Target, a Novosphingobium 8-oxo-dGTP diphosphatase: MILPVVAVALLREDGHILMQRRPEGKQHGGLWEFPGGKIDPGEGPIEAALREMDEELGVGLEARALMPVSFAHSDEVHSDERHRVLLLLYMARAWSGDPVAREGQQFAWVAPDALPDLDMPPLDIPLVRDLLRWIGAGATQGK

Starting binder, an 84-residue minibinder: DSLEEVIKFYEEFIKEILEEYEENGYFSHSMRSYIKKFIKELEDFAEYLPEDKRKELKKLINVLKFLLEVLERINEEKKKKKKK

The site centres on the target's strands, around Ile2, Pro4, Pro68 to His73 and Leu86 to Tyr90. The binder meets it with helices 1 and 3. All structures and binding effects here are computed, not measured in a laboratory. Each variant is compared with the baseline, the best design so far, and changes are always to the binder.

## Variant 1

Phe66 touches target Pro68, Ser70 and Leu88 to Tyr90, while Val70 covers target Pro68 to Phe71. Changing Phe66 to Ala and Val70 to Thr would impair predicted recognition. True?

Result: True. The binder adopts another pose, where neither residue keeps a steady contact. Lost nonpolar surface is the likely cause.

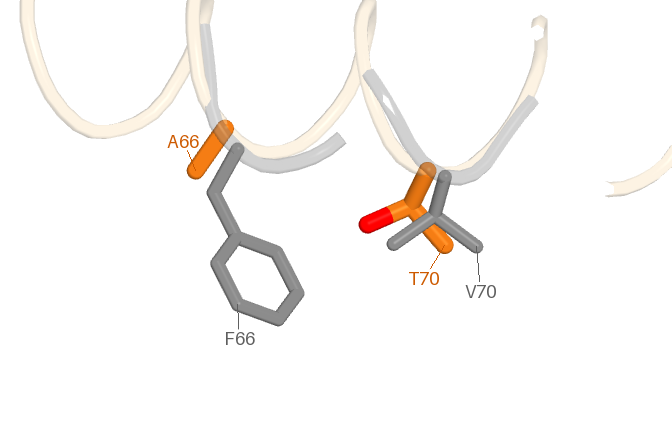
Phe66 to Ala and Val70 to Thr, with the old binder laid onto the new pose (old side chains gray, new orange; target residues, blue elsewhere, are too distant to draw). The close-ups each come from a single predicted structure, whose polar contacts are dashed; the text goes by what most predictions agree on, which may be fewer bonds.

## Variant 2

Tyr21 rests on target Phe71. Is Tyr21 to Phe predicted to enhance affinity, reduce it or be neutral?

Result: Neutral, so the baseline stays. The ring still meets target Phe71, suggesting the hydroxyl adds little here.

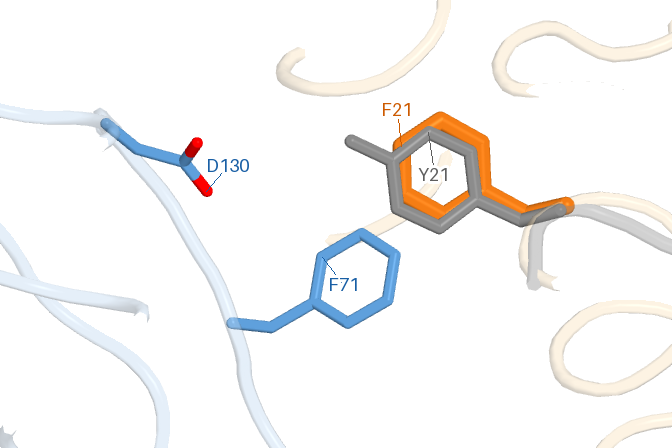
Tyr21 to Phe, with target Phe71 and Asp130.

## Variant 3

Ile14 touches target Ile2, Phe66 sits by target Leu88, and Leu67 meets target Phe71 and Leu86. True or false: Ile14 to Phe, Phe66 to Trp and Leu67 to Arg would cost predicted binding?

Result: True. The pose changes and all three lose contact. Extra bulk or a charge among nonpolar residues could be responsible.

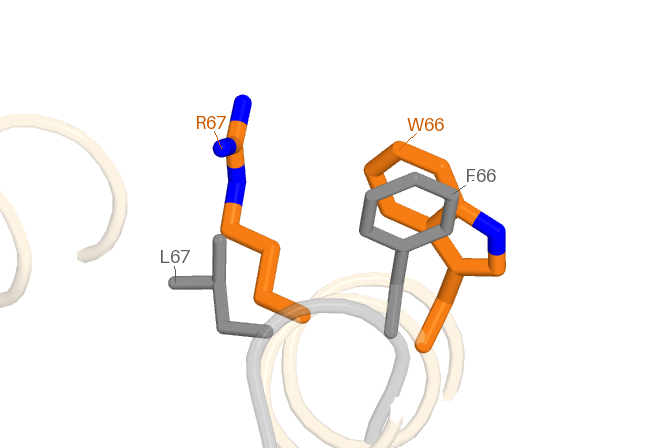
Phe66 to Trp and Leu67 to Arg, with the old binder laid onto the new pose and no target residue in range.

## Variant 4

Leu18 contacts target Phe71, His73 and Leu86, and Asn62 touches target Pro45. Could Leu18 to His with Asn62 to Tyr tighten the predicted hold?

Result: No, it loosens. His18 takes over from Glu22 in hydrogen bonding to target His73, and Tyr62 adds target Gly44, but Phe66 leaves target Ser70. Neither change can be blamed alone.

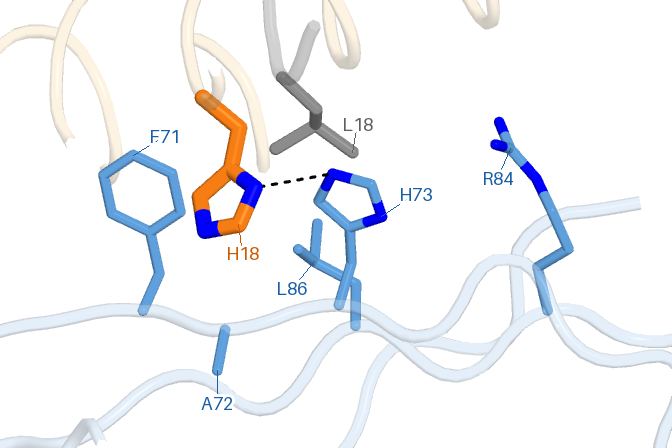
Leu18 to His, with target Phe71, His73 and Leu86.

## Variant 5

Phe66 lies against target Leu88, Leu89 and Tyr90. With Phe66 to Tyr, would predicted binding suffer?

Result: Yes, severely, and no reliable pose emerges. This largely nonpolar patch probably lacks room or a partner for the added hydroxyl.

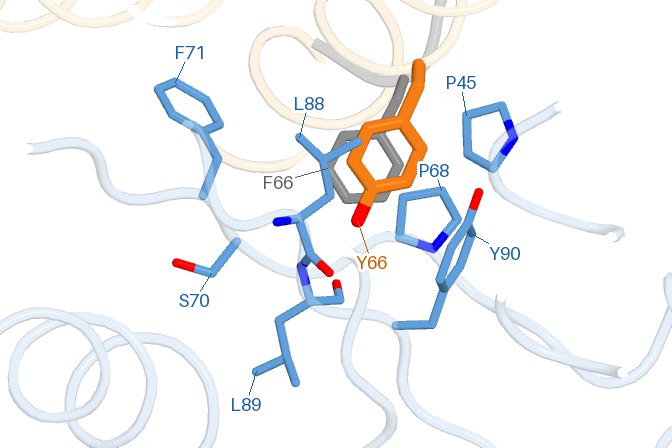
Phe66 to Tyr, laid onto the earlier pose, with target Pro68, Leu88 and Tyr90.

## Variant 6

Glu11 touches target Met1 and hydrogen bonds to the target's Ile2 backbone. Leu67 meets target Phe71 and Leu86, and Glu69 target Pro68. Glu11 to Thr, Leu67 to Gln and Glu69 to Tyr would impair predicted recognition. True?

Result: True, and greatly. The binder cannot be placed with confidence. Shortening the hydrogen-bonding side chain and making position 67 polar may both contribute.

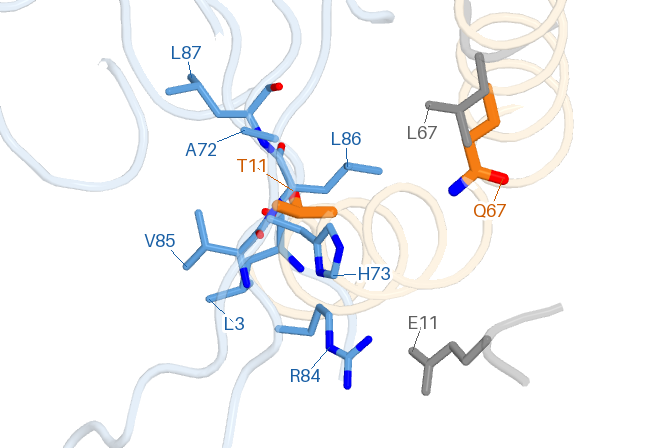
Leu67 to Gln and Glu11 to Thr, laid onto the earlier pose, with target His73, Arg84 and Leu86.

## Variant 7

Val70 spans target Pro68 to Phe71. How would you classify Val70 to Ser: enhancing, reducing or neutral for predicted affinity?

Result: Strongly reducing, with no dependable pose. Small, polar serine presumably cannot replace valine's packing against the strand.

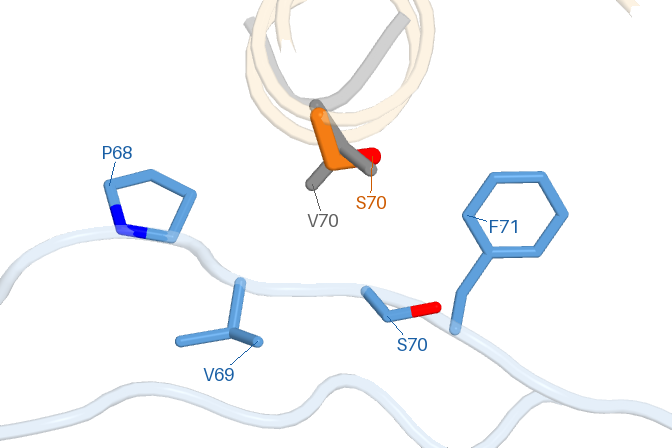
Val70 to Ser, with target Pro68 to Phe71.

## Variant 8

Leu18 and Val70 both touch target Phe71. True or false: Leu18 to His with Val70 to Gln would cost predicted binding?

Result: True. The binder settles elsewhere, and both residues lose contact. This fits a need for nonpolar packing at position 70, although His18 may share the blame.

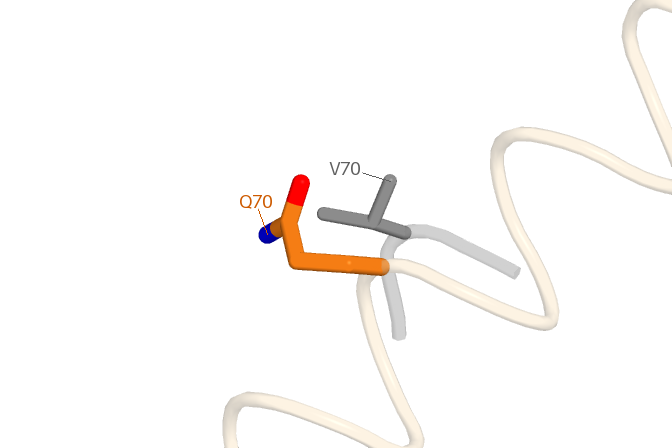
Val70 to Gln, with the old binder laid onto the new pose and no target residue in range.

## Variant 9

Phe66 reaches from target Pro68 across to target Tyr90. Could Phe66 to Met give a tighter predicted hold?

Result: No, a far looser one, without a trustworthy pose. Methionine is nonpolar too, so the flat, rigid shape of the ring probably matters.

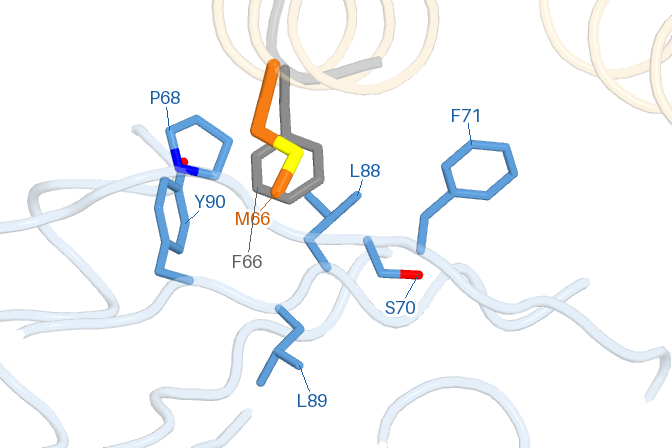
Phe66 to Met, with target Pro68, Leu88 and Tyr90.

## Variant 10

Leu18 sits against target Phe71, His73 and Leu86. If Leu18 to Tyr were made, would predicted binding suffer?

Result: No, it improves, and this becomes the baseline. Tyr18 covers target Phe71, Ala72 and His73, where a broad ring plausibly fits better. Ile14 gains target His73 and Leu86, and Lys15 reaches target Asp75, though Glu22 leaves target His73.

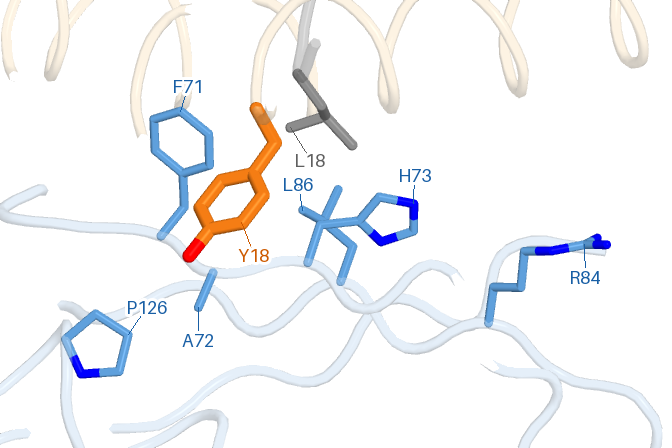
Leu18 to Tyr, with target Phe71, Ala72 and His73.

## Variant 11

Tyr18 covers target Phe71 to His73, and Leu67 touches target Phe71. Tyr18 to Asn with Leu67 to Val would impair predicted recognition. True?

Result: True, by a wide margin. The pose shifts, Asn18 keeps only target His73, and Tyr21 leaves target Phe71, though Val67 still touches it. The smaller side chains probably cover too little of that ring.

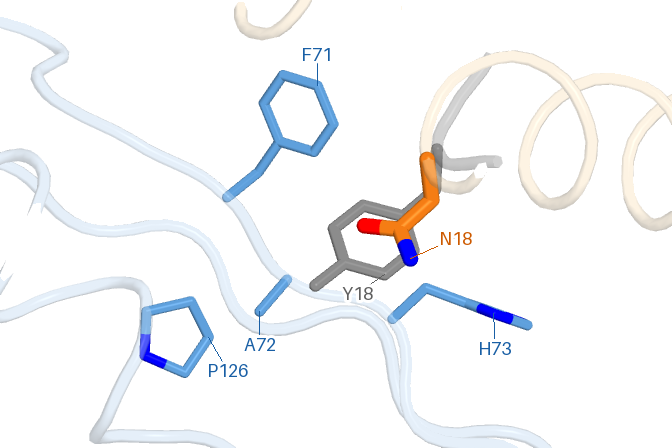
Tyr18 to Asn, with target Phe71, Ala72 and His73.

## Variant 12

Glu11 bonds to the target's Ile2 backbone, and Arg73 touches target Met67 and Trp134. Is Glu11 to Pro with Arg73 to Trp enhancing, reducing or neutral for predicted affinity?

Result: Sharply reducing, and no convincing pose is found. Proline may distort helix 1, and tryptophan may crowd the site.

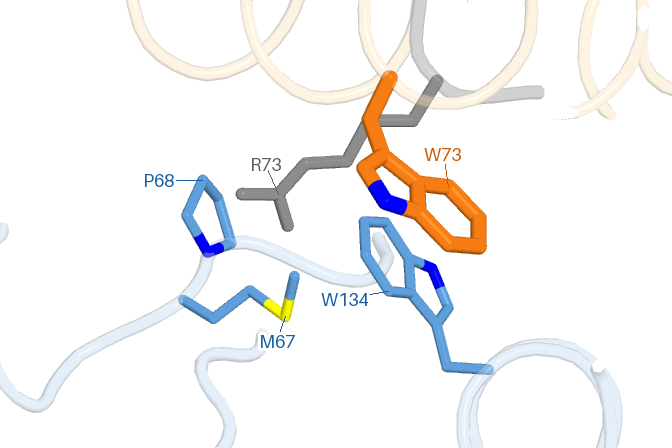
Arg73 to Trp, with target Met67, Pro68 and Trp134.

## Variant 13

Val63 touches target Pro4 and Leu88, and Leu67 target Phe71. True or false: Val63 to Ile with Leu67 to Ile would cost predicted binding?

Result: False; predicted binding gains, and both changes join the baseline. The partners stay the same, so a snugger nonpolar fit is only an inference.

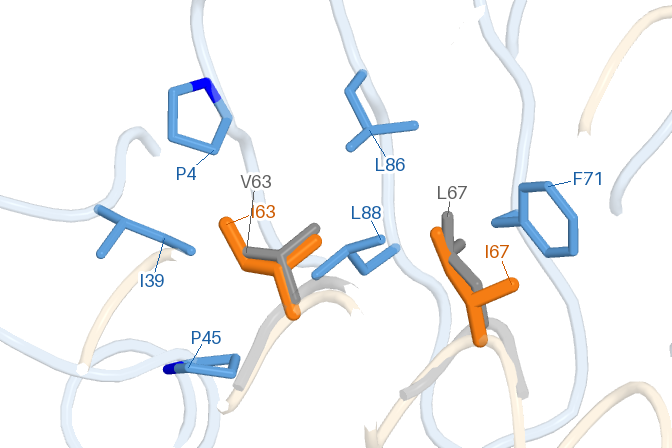
Val63 to Ile and Leu67 to Ile, with target Pro4, Phe71 and Leu88.

## Variant 14

Ile14 touches target Ile2, His73 and Leu86. Glu22 forms a salt bridge with target Arg129, and Ile63 meets target Pro4 and Leu88. Could Ile14 to Val, Glu22 to Leu and Ile63 to Leu tighten the predicted hold?

Result: No, it loosens. Val14 keeps its partners, but the salt bridge disappears and Leu63 trades target Leu88 for Leu86. Either loss could matter.

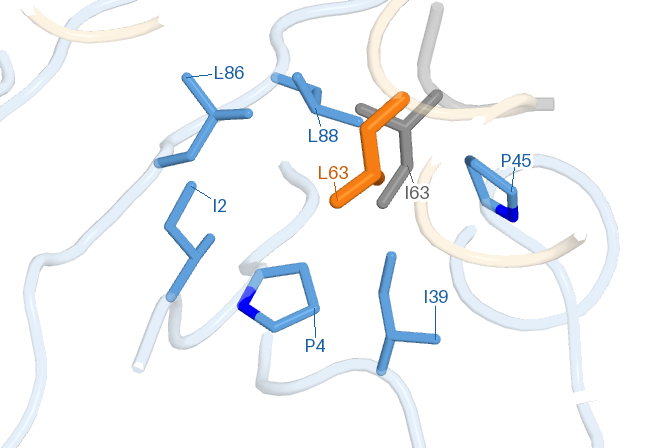
Ile63 to Leu, with target Pro4, Leu86 and Leu88.

## Variant 15

Tyr21 touches target Phe71 and hydrogen bonds to target Asp130. Leu60 has no steady contact, and Glu69 touches target Pro68. With Tyr21 to Lys, Leu60 to Tyr and Glu69 to Ala, would predicted binding suffer?

Result: No, it improves, and all three carry forward. Lys21 lies along target Phe71, bonds to its backbone and forms a salt bridge with target Asp130, despite the like charge of target Arg129 nearby. Tyr60 grazes target Met1, and Ala69 keeps target Pro68. The lysine is a plausible contributor, but is not tested alone.

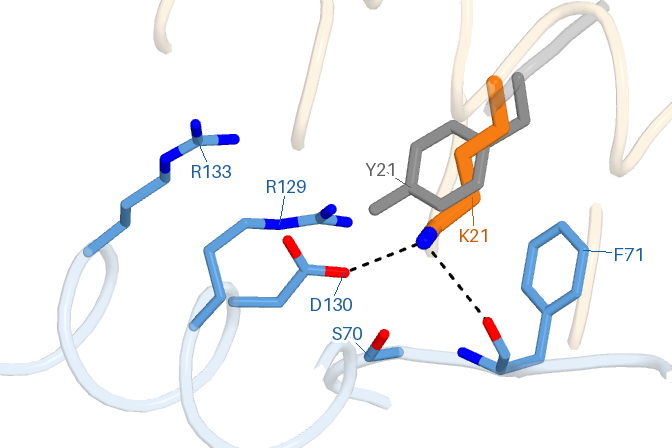
Tyr21 to Lys, with target Phe71, Arg129 and Asp130.

## Variant 16

Leu71 touches target Phe71, while Ser33 and Lys81 have no steady contacts. Ser33 to Asn, Leu71 to Val and Lys81 to Arg would impair predicted recognition. True?

Result: Not true; it stays about level, and the baseline stands. Lys21 gains a hydrogen bond to target Ser70, and Arg73 one to the target's Val69 backbone. Possibly offsetting these, Val71 loses contact and Arg81 approaches the positive target Arg133.

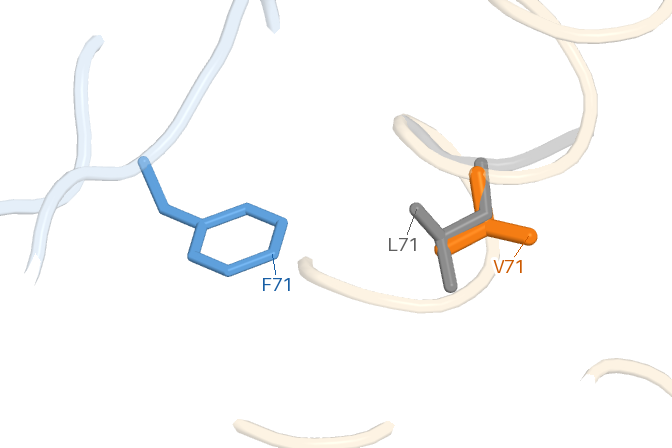
Leu71 to Val, with target Phe71.

## Variant 17

Lys15 touches target His73 and pairs with target Asp75, and Phe66 spans its patch around target Leu88. Is Lys15 to Leu with Phe66 to Leu enhancing, reducing or neutral for predicted affinity?

Result: Greatly reducing. The salt bridge is gone, and Leu66 reaches only target Leu88 and Tyr90. The thinner packing again suggests a need for phenylalanine, though both changes may count.

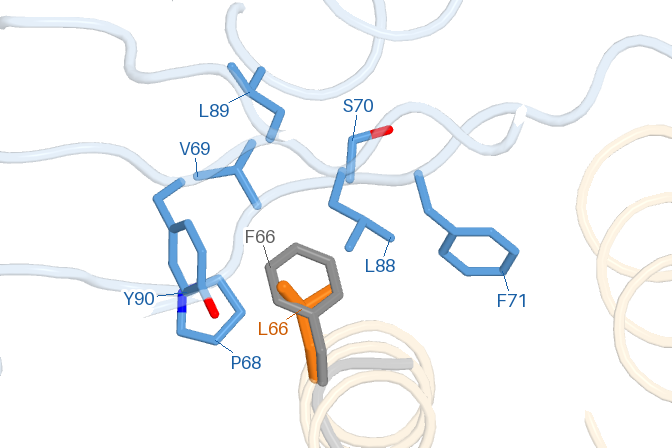
Phe66 to Leu, with target Pro68, Leu88 and Tyr90.

## Variant 18

Pro50 lies in a loop with no steady target contact, and Leu71 touches target Phe71. True or false: Pro50 to Gly with Leu71 to Val would cost predicted binding?

Result: False; predicted binding gains, giving a new baseline. Neither new residue holds a target contact, but the Lys21 and Arg73 hydrogen bonds of variant 16 return. The shared valine may let the helices settle differently, though the contacts do not explain why only this combination improves.

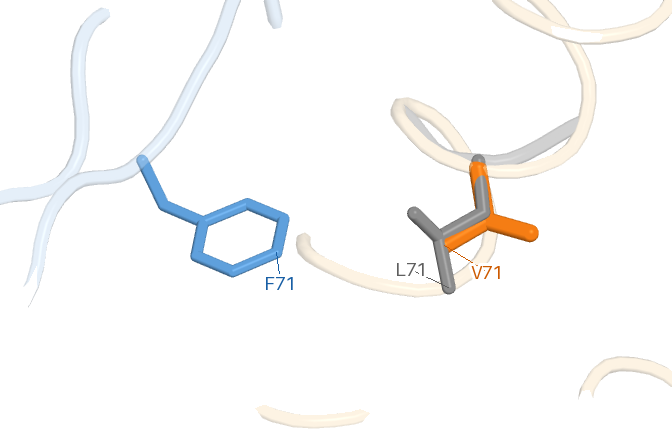
Leu71 to Val, with target Phe71.

## Variant 19

Arg73 bonds to the backbone of target Pro68 and Val69 and leans on target Trp134. Tyr10 brushes target Leu86, and Glu77 target Trp134. Could Tyr10 to Met, Arg73 to Ser and Glu77 to Ala tighten the predicted hold?

Result: No, it loosens. Met10 has no steady contact, and Ala77 touches target Arg133. Ser73 bonds to target Trp134 but loses both backbone bonds, a likely cost of its shorter reach.

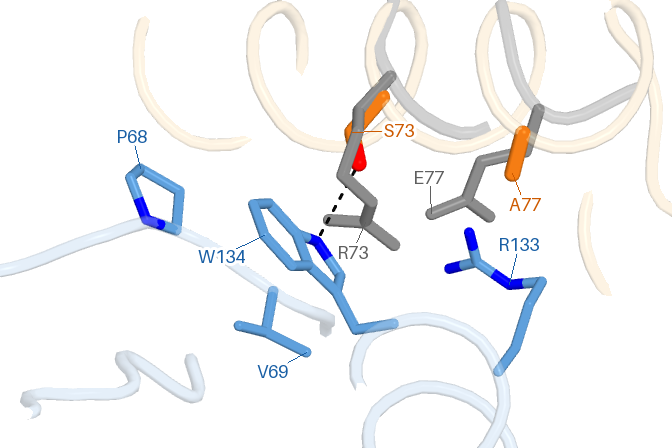
Arg73 to Ser and Glu77 to Ala, with target Pro68, Val69, Arg133 and Trp134.

## What the target wants

The best design is variant 18, predicted to bind far better than the start, with a confidently modelled interface. It carries Tyr18, Lys21, Gly50, Tyr60, Ile63, Ile67, Ala69 and Val71.

Final binder: DSLEEVIKFYEEFIKEIYEEKEENGYFSHSMRSYIKKFIKELEDFAEYLGEDKRKELKKYINILKFILAVVERINEEKKKKKKK

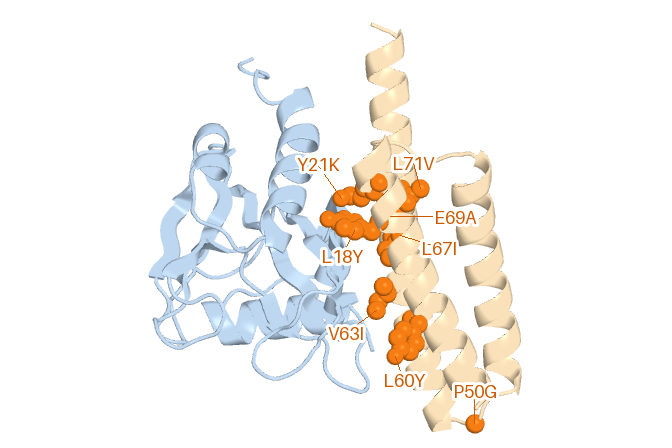
The final complex, with the target pale blue, the binder pale orange and side chains that differ from the start as orange spheres.

The predictions favor a closely fitted nonpolar core on the binder's helix 3: Phe66 against target Pro68 and Leu88 to Tyr90, Val70 along target Pro68 to Phe71, and isoleucines at 63 and 67, introduced together. On helix 1, they favor the broad ring of Tyr18 over target Phe71 to His73.

Around that core, the favored designs have long, charged side chains, though their roles are never isolated. Glu11 and Arg73 bond to the target's backbone, Lys21 pairs with target Asp130, and Glu22 with target Arg129.

Above all, the predictions argue against replacing the binder's Phe66, even with tyrosine or methionine, or making its position 70 polar. With less certainty, they also disfavor polar residues at 67 and small ones at 18 or 73.